# A minibinder against a Rhodoblastus chagasin-domain protein

The target was a proteinase inhibitor I42 chagasin domain-containing protein from Rhodoblastus, and the sequence used may be a single domain of it.

Target sequence: MISLNFSKTLAALALASPLLVGGPARAEPLRLTEADAGKSFALRVGDEVEVRLGETASTGFVWSEQADGAPGLKKLGRDSDYPKPLPGAPGAAIFRYRAEVSGATVLSLRCARGWEKNQPPVQEFSARFDIRP

Starting binder, 83 residues: ETILEKIKKIVEKILNSEDYEEMQKLYQQFEYLIIELGENEEDGDEEEISPIIDEVYKQIDYKFDYQEKKEKKKKKKKKKKKK

Predicted structure:
């Protein structure tokens, strides 16, 4: 009974530890493109990643996740950037993530028609992340 | 309503429009629906879906080319009227 009170005092000292743990997140996301395919990157928990990949969605060839890097990465969203809403105009897929769990992980994306399950992708992207506290 | 059915409706609206700005807004919706179709891996026969997507893209491309030529003619007429 009395020894449990000493555990509470130690827990109070541990409460000060959250202020000493966790380095600052990056000020801006790590921005990757096709040129970064196959590379490895260091992240800290809280850092964000933005992957921008060229596509022409109207043909049906769209980027999607093969491996989303979970649990190390948490997906924040997938956006599209088509500044000219015209057939054949170049556009991009934008995938956003946050590093949430320390460890090594792999992000893998493929460009394909999702309904064509027996066809190889027309393009692939991969990146490795070493996520530190 | 399936994503493919939504795509067919948007395509019909594009093909029947003569308003270039409207066509551009509808085309943006079409692009997002194609992305959604691919991401959700909707149950569908590849042999059915792929020819539909190929055909509608060709129809949209032709329609935009036609309408773009009309817009260029309108701009040339406006240029001449300023003189």
């Amino acid at each position: 009974m009395i020894s449990l009170n000493f555990s509470k005092t130690l827990a109070a000292l541990a409460l000060a530890s959250p202020l000493l743990v966790g380095g600052p997140a990056r000020a801006e996301p790590l921005r990757l493109t096709e040129a970064d395919a196959g590379k490895s990157f260091a992240l800290r928990v809280g850092d964000e990643v933005e992957v921008r990949l060229g596509e022409t969605a109207s043909t049906g060839f769209v980027w999607s996740e093969q491996a989303d890097g979970a649990p190390g990465l948490k997906k924040l969203g997938r956006d599209s950037d088509y500044p000219k809403p015209l057939p054949g105009a170049p556009g991009a897929a934008i995938f956003r993530y946050r590093a949430e769990v320390s460890g090594a992980t792999v992000l893998s994306l493929r460009c394909a028609r999702g309904w064509e399950k027996n066809q190889p992708p027309v393009q692939e992207f991969s990146a490795r992340f070493d996520i530190r506290p | 309503e399936t994503i493919l059915e939504k795509i067919k409706k948007i395509v019909e609206k594009i093909l029947n429009s003569e308003d270039y700005e409207e066509m551009q807004k509808l085309y943006q919706q079409f692009e997002y629906l194609i992305i959604e179709l691919g991401e959700n891996e909707e149950d569908g026969d590849e042999e059915e879906i792929s020819p539909i997507i190929d055909e509608v893209y060709k129809q949209i491309d032709y329609k935009f080319d036609y309408q773009e030529k009309k817009e260029k003619k309108k701009k040339k007429k406006k240029k001449k009227k300023k003189k």

The target's site comprised a short helical turn from Ala57 to Thr59, neighbouring strand residues including Val62 and Arg78, and two loops, one running from Tyr82 to Gly88 and the other from Arg113 to Lys117. The binder faced it with its second and third helices. All structures and changes in binding described here came from prediction, and none from measurement.

Each mutant was built on the working design, the best one up to that point, and compared with it.

## Around the target's Trp115 and Val62

The first mutant combined p.Leu37Tyr, p.Glu41His and p.Glu46Asp, and scored about level with the starting binder, which remained the working design. Tyr37 in helix 2 lay against the target's Trp115 as leucine had, and loop position 41 still only grazed the target. In helix 3, the shorter Asp46 drew away from the like-charged target Glu116 but gave up a hydrogen bond to target Gln119. Those effects may have cancelled.

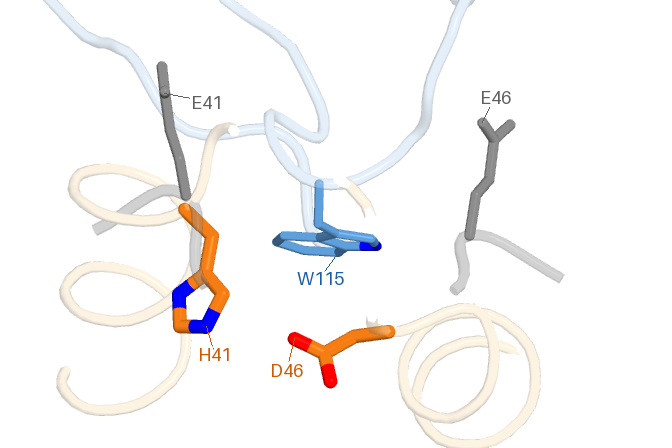
The p.Glu46Asp and p.Glu41His mutations beside target Trp115, with the old binder laid onto the new pose, old side chains in gray, new ones in orange and target residues in blue. The close-ups each come from a single predicted structure, whose polar contacts are dashed; the text counts only contacts that most of the models share.

Together, p.Ile35Pro, p.Gly38Leu and p.Ile53Gln brought a large predicted loss, and the binder could no longer be placed reliably. Ile35 had rested on the target's Ala57, Val62 and Arg78, Gly38 had skimmed its Gly114 and Trp115, and Ile53 had leaned on that tryptophan. Proline could have disrupted helix 2, leucine could have suited position 38 poorly, and glutamine could have weakened a nonpolar contact in helix 3. Their shares could not be separated.

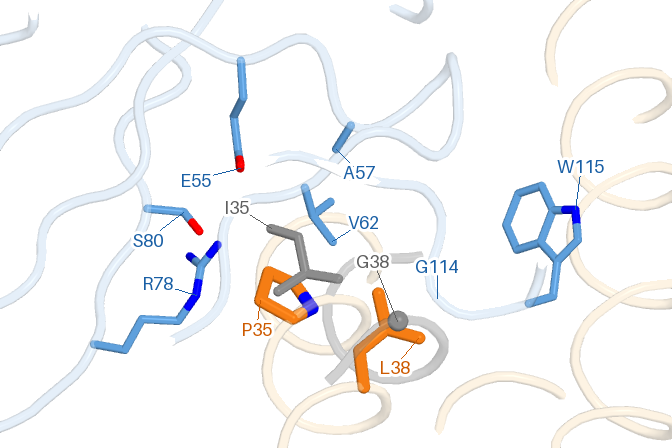
The p.Ile35Pro and p.Gly38Leu mutations with target Ala57, Val62, Arg78, Gly114 and Trp115.

With p.Ile49Tyr and p.Ser50Trp in helix 3, the binder came out far behind in the prediction and had no dependable pose. Ile49 had touched the target's Trp115, while Ser50 had hydrogen-bonded to its Trp115 and Glu116. The two large rings plausibly crowded this loop, and the serine hydroxyl was gone as well.

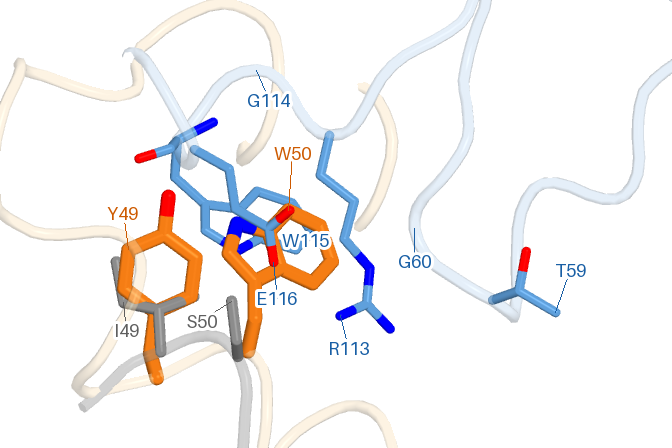
The p.Ser50Trp and p.Ile49Tyr mutations laid onto the earlier design's pose, near target Arg113, Gly114, Trp115 and Glu116.

The single mutation p.Gly38Asn gave a predicted gain and was carried into the working design. Where glycine had hardly reached the target, Asn38 hydrogen-bonded to the backbone of target Gly60 and Gly114 and nestled against Val62 and Trp115 there. Glycines leave their backbone accessible, so a short amide probably suited this gap by bridging two parts of the site.

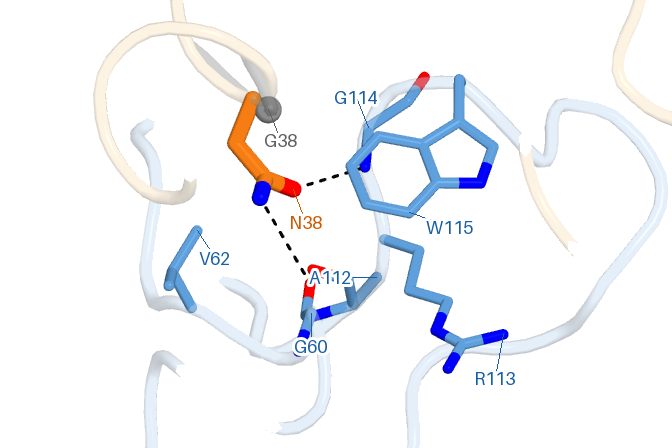
The p.Gly38Asn mutation among target Gly60, Val62, Gly114 and Trp115.

## Along the binder's second and third helices

A mutant carrying p.Ile35Thr and p.Asp61Phe scored below the working design. The smaller, more polar Thr35 in helix 2 only brushed the target's Ala57, which isoleucine had pressed against. In helix 3, Phe61 made less contact with target Pro87 than aspartate had, despite its size. Either loosening could have explained the loss.

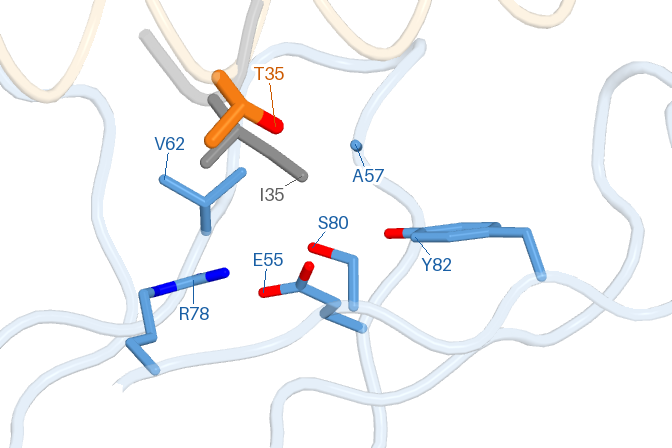
The p.Ile35Thr mutation facing target Ala57, Val62 and Arg78.

The combination of p.Tyr20Ser, p.Asn38Leu and p.Phe64Val fell far behind in the prediction, leaving the pose uncertain. Tyr20 in helix 2 had only just reached the target's Leu86, but Phe64 in helix 3 had covered its Leu86 and Pro87, a job for which valine was probably too short. Leu38 could not supply the hydrogen bonds of asparagine. Both mutants with leucine there had now lost heavily, though each carried other mutations.

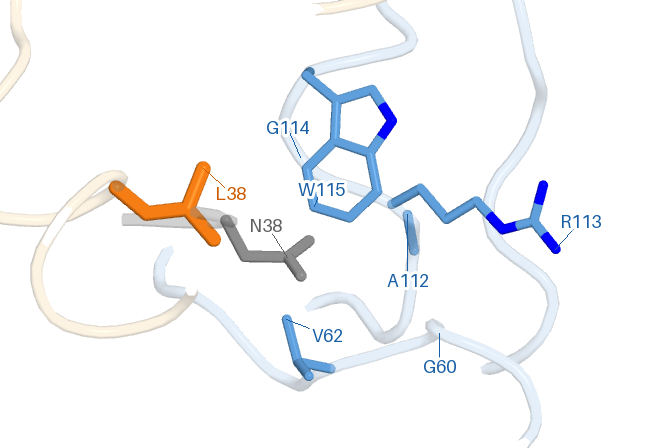
The p.Asn38Leu mutation among target Gly60, Val62, Gly114 and Trp115.

Pairing p.Leu37Met with p.Glu46Pro put the binder ahead in the prediction, and both mutations were kept. Met37 preserved the contact with the target's Trp115. Pro46 removed the negative charge beside target Glu116 and lay against both that residue and the tryptophan. Proline is often tolerated near the start of a helix, as here, and stacks well on aromatic rings. It offered the more visible explanation, but neither mutation was tested alone.

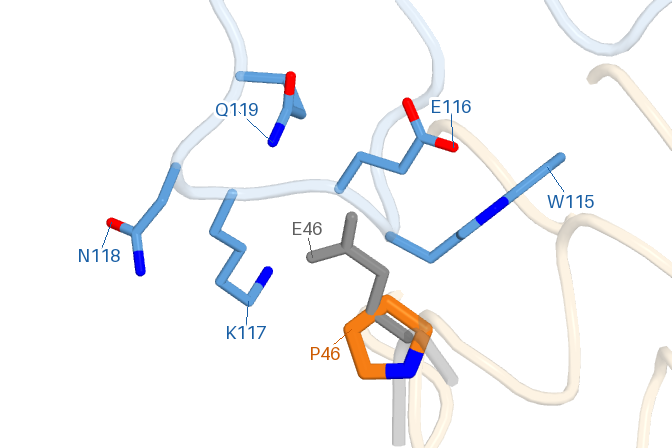
The p.Glu46Pro mutation beside target Trp115 and Glu116.

The mutant with p.Glu31Asn and p.Pro51Lys scored above the working design and replaced it. In helix 2, Asn31 kept the contact with the target's Tyr82 and added a hydrogen bond to the backbone of its Ser58, while binder Gln24 settled on target Leu86. Position 51 had no lasting contact before or after, but removing a proline from within helix 3 may have steadied it.

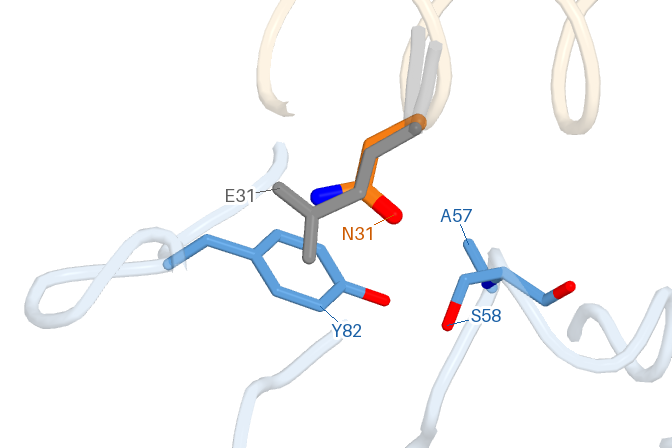
The p.Glu31Asn mutation near target Ala57, Ser58 and Tyr82.

## The target's Ser58, Pro87 and Arg113

A predicted loss followed p.Tyr27Trp with p.Tyr57Arg. Trp27 in helix 2 still covered the target's Ser58 and Pro85 to Pro87, though without the hydrogen bond to the serine. Arg57 in helix 3 bonded to the backbone of target Ser58, but lost tyrosine's contacts with target Pro87 and Gly88 and brought a positive charge near target Arg113. Binder Gln24 and Asp61 also slipped off the target's Leu86 and Pro87, respectively. Repulsion and poorer packing were likely causes.

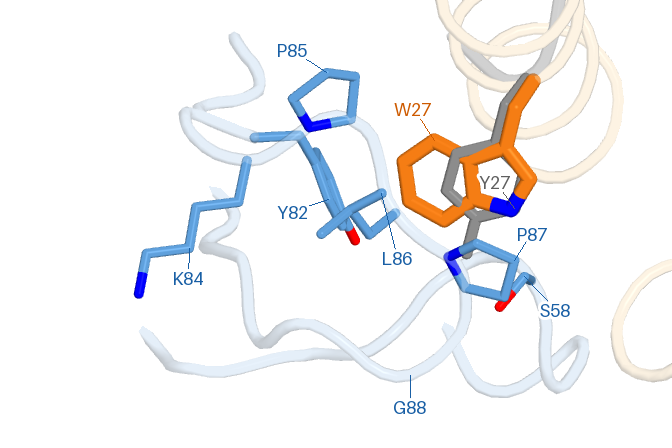
The p.Tyr27Trp mutation against target Ser58, Pro85, Leu86 and Pro87.

On its own, p.Asp54Ala came out behind in the prediction. Asp54 in helix 3 had formed a salt bridge with the target's Arg113, whereas alanine made no consistent contact. Binder Glu41 also lost a salt bridge to target Lys117, and binder Tyr57 left target Thr59. The charge pair at position 54 therefore appeared to help seat this side of the binder.

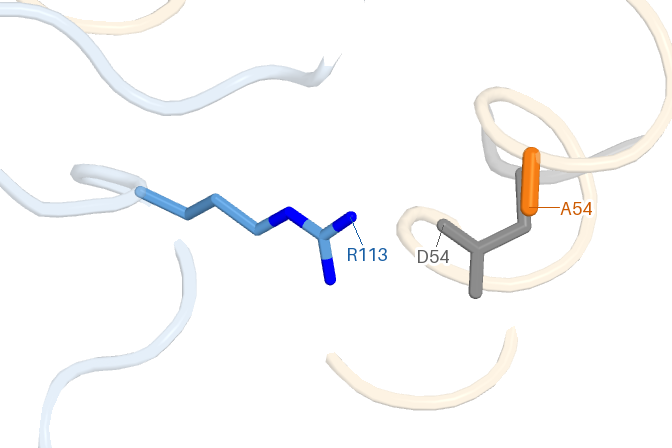
The p.Asp54Ala mutation opposite target Arg113.

Combining p.Tyr27Gln, p.Ile60Leu and p.Lys83Asn yielded a predicted gain, and all three entered the working design. Gln27 stayed on the target's Pro85 to Pro87 but let go of its Ser58. Leu60 in helix 3 sat on target Pro87, which isoleucine had scarcely reached, and the terminal position 83 stayed clear of the target. Binder Asn31 traded its hydrogen bond and its contact with target Tyr82 for packing on target Ala57. Binder Tyr57 settled on target Gly88, and binder Gln24 left target Pro85. A closer fit around that Pro87 may have outweighed the lost hydrogen bonds.

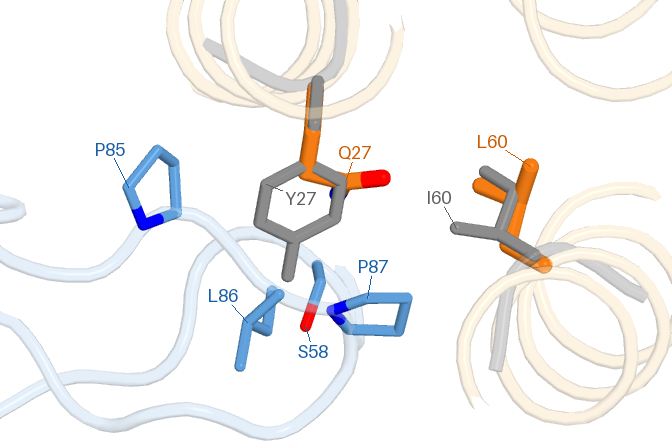
The p.Tyr27Gln and p.Ile60Leu mutations with target Ser58, Pro85, Leu86 and Pro87.

The p.Tyr57Phe mutant scored about even with the working design and was not adopted. Phenylalanine touched the same target residues as tyrosine, namely Ser58, Thr59, Pro87 and Gly88, and binder Gln24 regained target Pro85. At this stage the ring seemed sufficient without its hydroxyl.

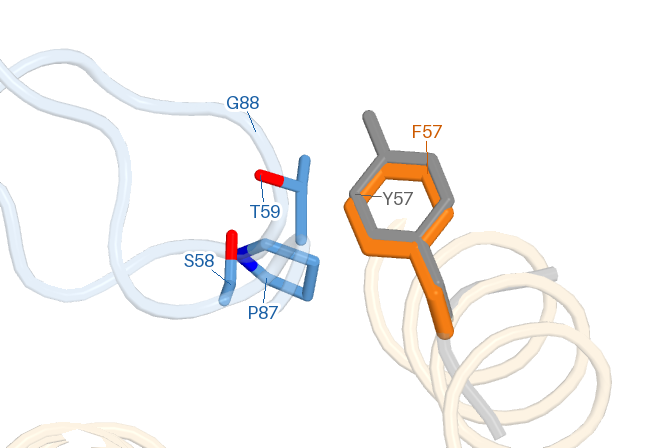
The p.Tyr57Phe mutation over target Ser58, Thr59, Pro87 and Gly88.

## The target's Trp115 and Pro85 loops

After p.Glu41Tyr, the prediction was essentially unchanged, and the working design stood. Glu41 had by then been only grazing the target's Lys117, while tyrosine lay against both that lysine and target Trp115. The contacts did not explain why this added packing brought no benefit.

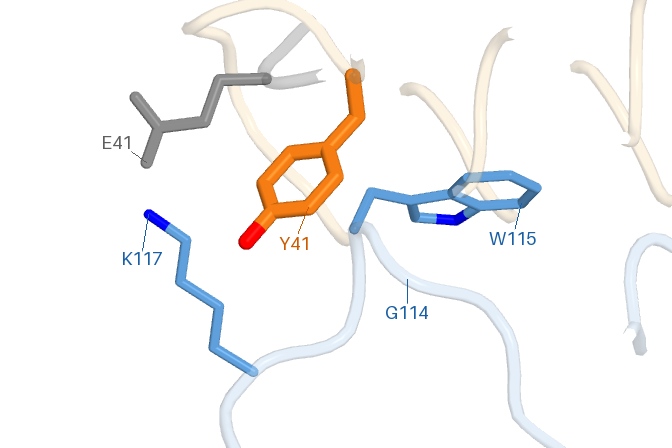
The p.Glu41Tyr mutation near target Gly114, Trp115 and Lys117.

The mutant bearing p.Gln28Gly, p.Gly44Ile and p.Ser50Asp scored below the working design. Gln28 in helix 2 had hydrogen-bonded to the backbone of target Tyr82 and rested on target Pro85. Glycine lost the bond and most of the packing. Asp50 kept a hydrogen bond to the target's Trp115 and gained a salt bridge with its Arg113, but placed a negative charge next to its Glu116, previously a bonding partner. Loop position 44 stayed off the target, though losing glycine might have strained the loop. Any of the three could have contributed.

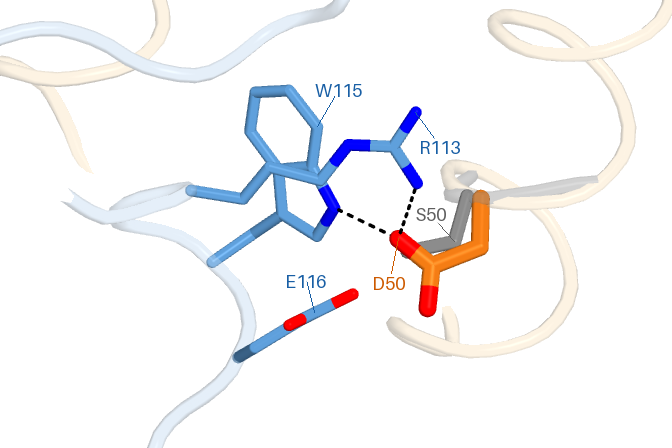
The p.Ser50Asp mutation among target Arg113, Trp115 and Glu116.

Introducing p.Gln24Val and p.Lys81Pro gave no clear predicted gain or loss, and neither was retained. Val24 in helix 2 rested on the target's Pro85, where glutamine had made only glancing contact. Position 81, at the far end of helix 3, stayed away from the target in both forms.

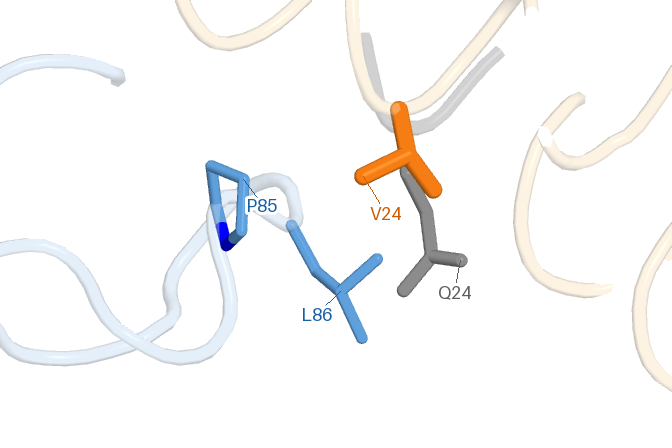
The p.Gln24Val mutation beside target Pro85 and Leu86.

With p.Ile34Val and p.Glu41Leu, the binder roughly tied with the working design, which stayed in place. The shorter Val34 in helix 2 kept target Gly60 but lost target Ala57, while Leu41 reached the target's Gly114 and Trp115. The changes may have offset each other, or both may have mattered little.

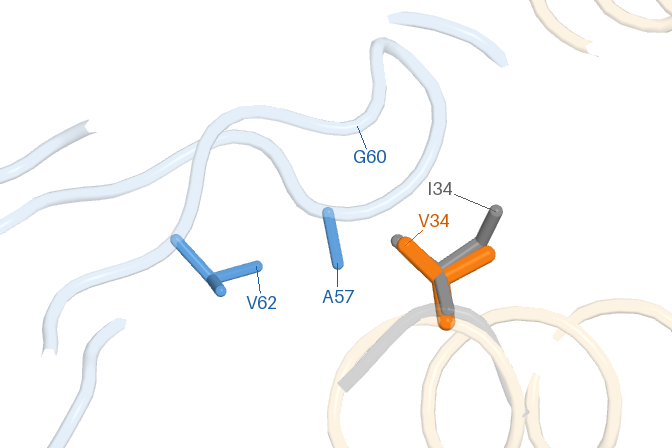
The p.Ile34Val mutation near target Ala57, Gly60 and Val62.

The combination of p.Tyr20Phe, p.Tyr32Arg and p.Ile49Ala came out level in the prediction and was not carried forward. Phe20 sat more firmly on the target's Leu86, Arg32 in helix 2 gave up a faint contact with its Ser80, and Ala49 lost most of isoleucine's packing on its Trp115. Binder Gln24 again touched target Pro85.

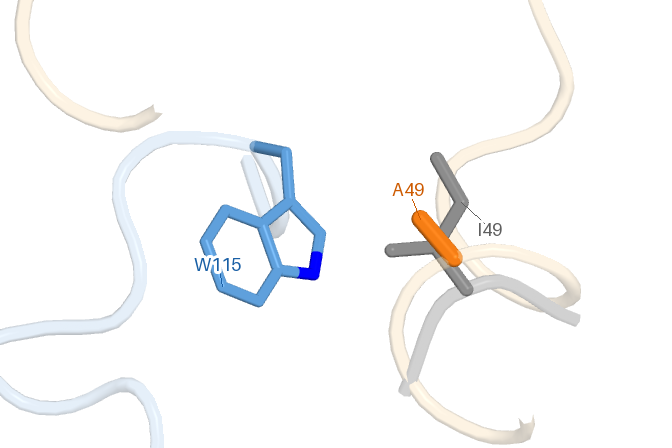
The p.Ile49Ala mutation beside target Trp115.

A mutant with only p.Tyr20Phe and p.Tyr32Arg scored about the same as the working design, which was kept. Phe20 again met target Leu86, and Arg32 had no stable partner. Since the outcome was similar with or without Ala49, the packing of Ile49 appeared dispensable in this setting.

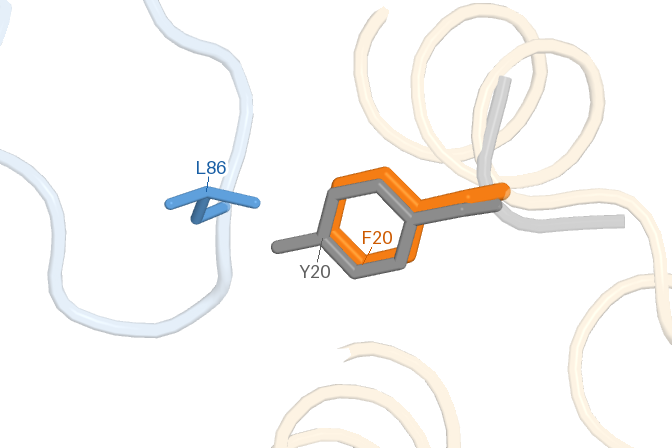
The p.Tyr20Phe mutation beside target Leu86.

## The whole interface

The best design carried p.Tyr27Gln, p.Glu31Asn, p.Leu37Met, p.Gly38Asn, p.Glu46Pro, p.Pro51Lys, p.Ile60Leu and p.Lys83Asn. It came out far ahead of the starting binder in the prediction, with a confidently modelled interface.

Final sequence: ETILEKIKKIVEKILNSEDYEEMQKLQQQFNYLIIEMNENEEDGDPEEISKIIDEVYKQLDYKFDYQEKKEKKKKKKKKKKKN

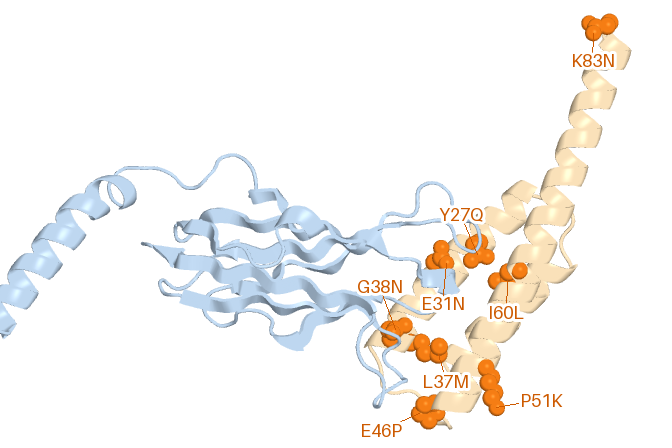
The whole final complex, with the target in pale blue, the binder in pale orange and the side chains that differ from the start as orange spheres.

The predictions favored a short amide at binder position 38 to bond with the backbone of target Gly60 and Gly114, and an acid at position 54 to pair with target Arg113. These had the clearest support, because each was tested alone. Around the target's Trp115, the favored arrangement was nonpolar Met37, Pro46 and Ile53 with a small, neutral hydrogen-bonding Ser50. Binder Ile35 covered the target's Ala57 and Val62, and binder Glu39 paired with its Arg78, although that pair was never tested.

On the target's loop from Tyr82 to Gly88, the predictions favored an aromatic ring at binder position 57, tyrosine or phenylalanine, alongside nonpolar Leu60 and Phe64 and the amides of Gln27 and Gln28. Extra packing from binder positions 20, 24 and 41 brought no evident predicted gain.

The features to avoid, all inferred from mutants with several mutations, were leucine at binder position 38, proline or threonine at 35, large rings at 49 and 50 together, and like charges near the target's Arg113 or Glu116.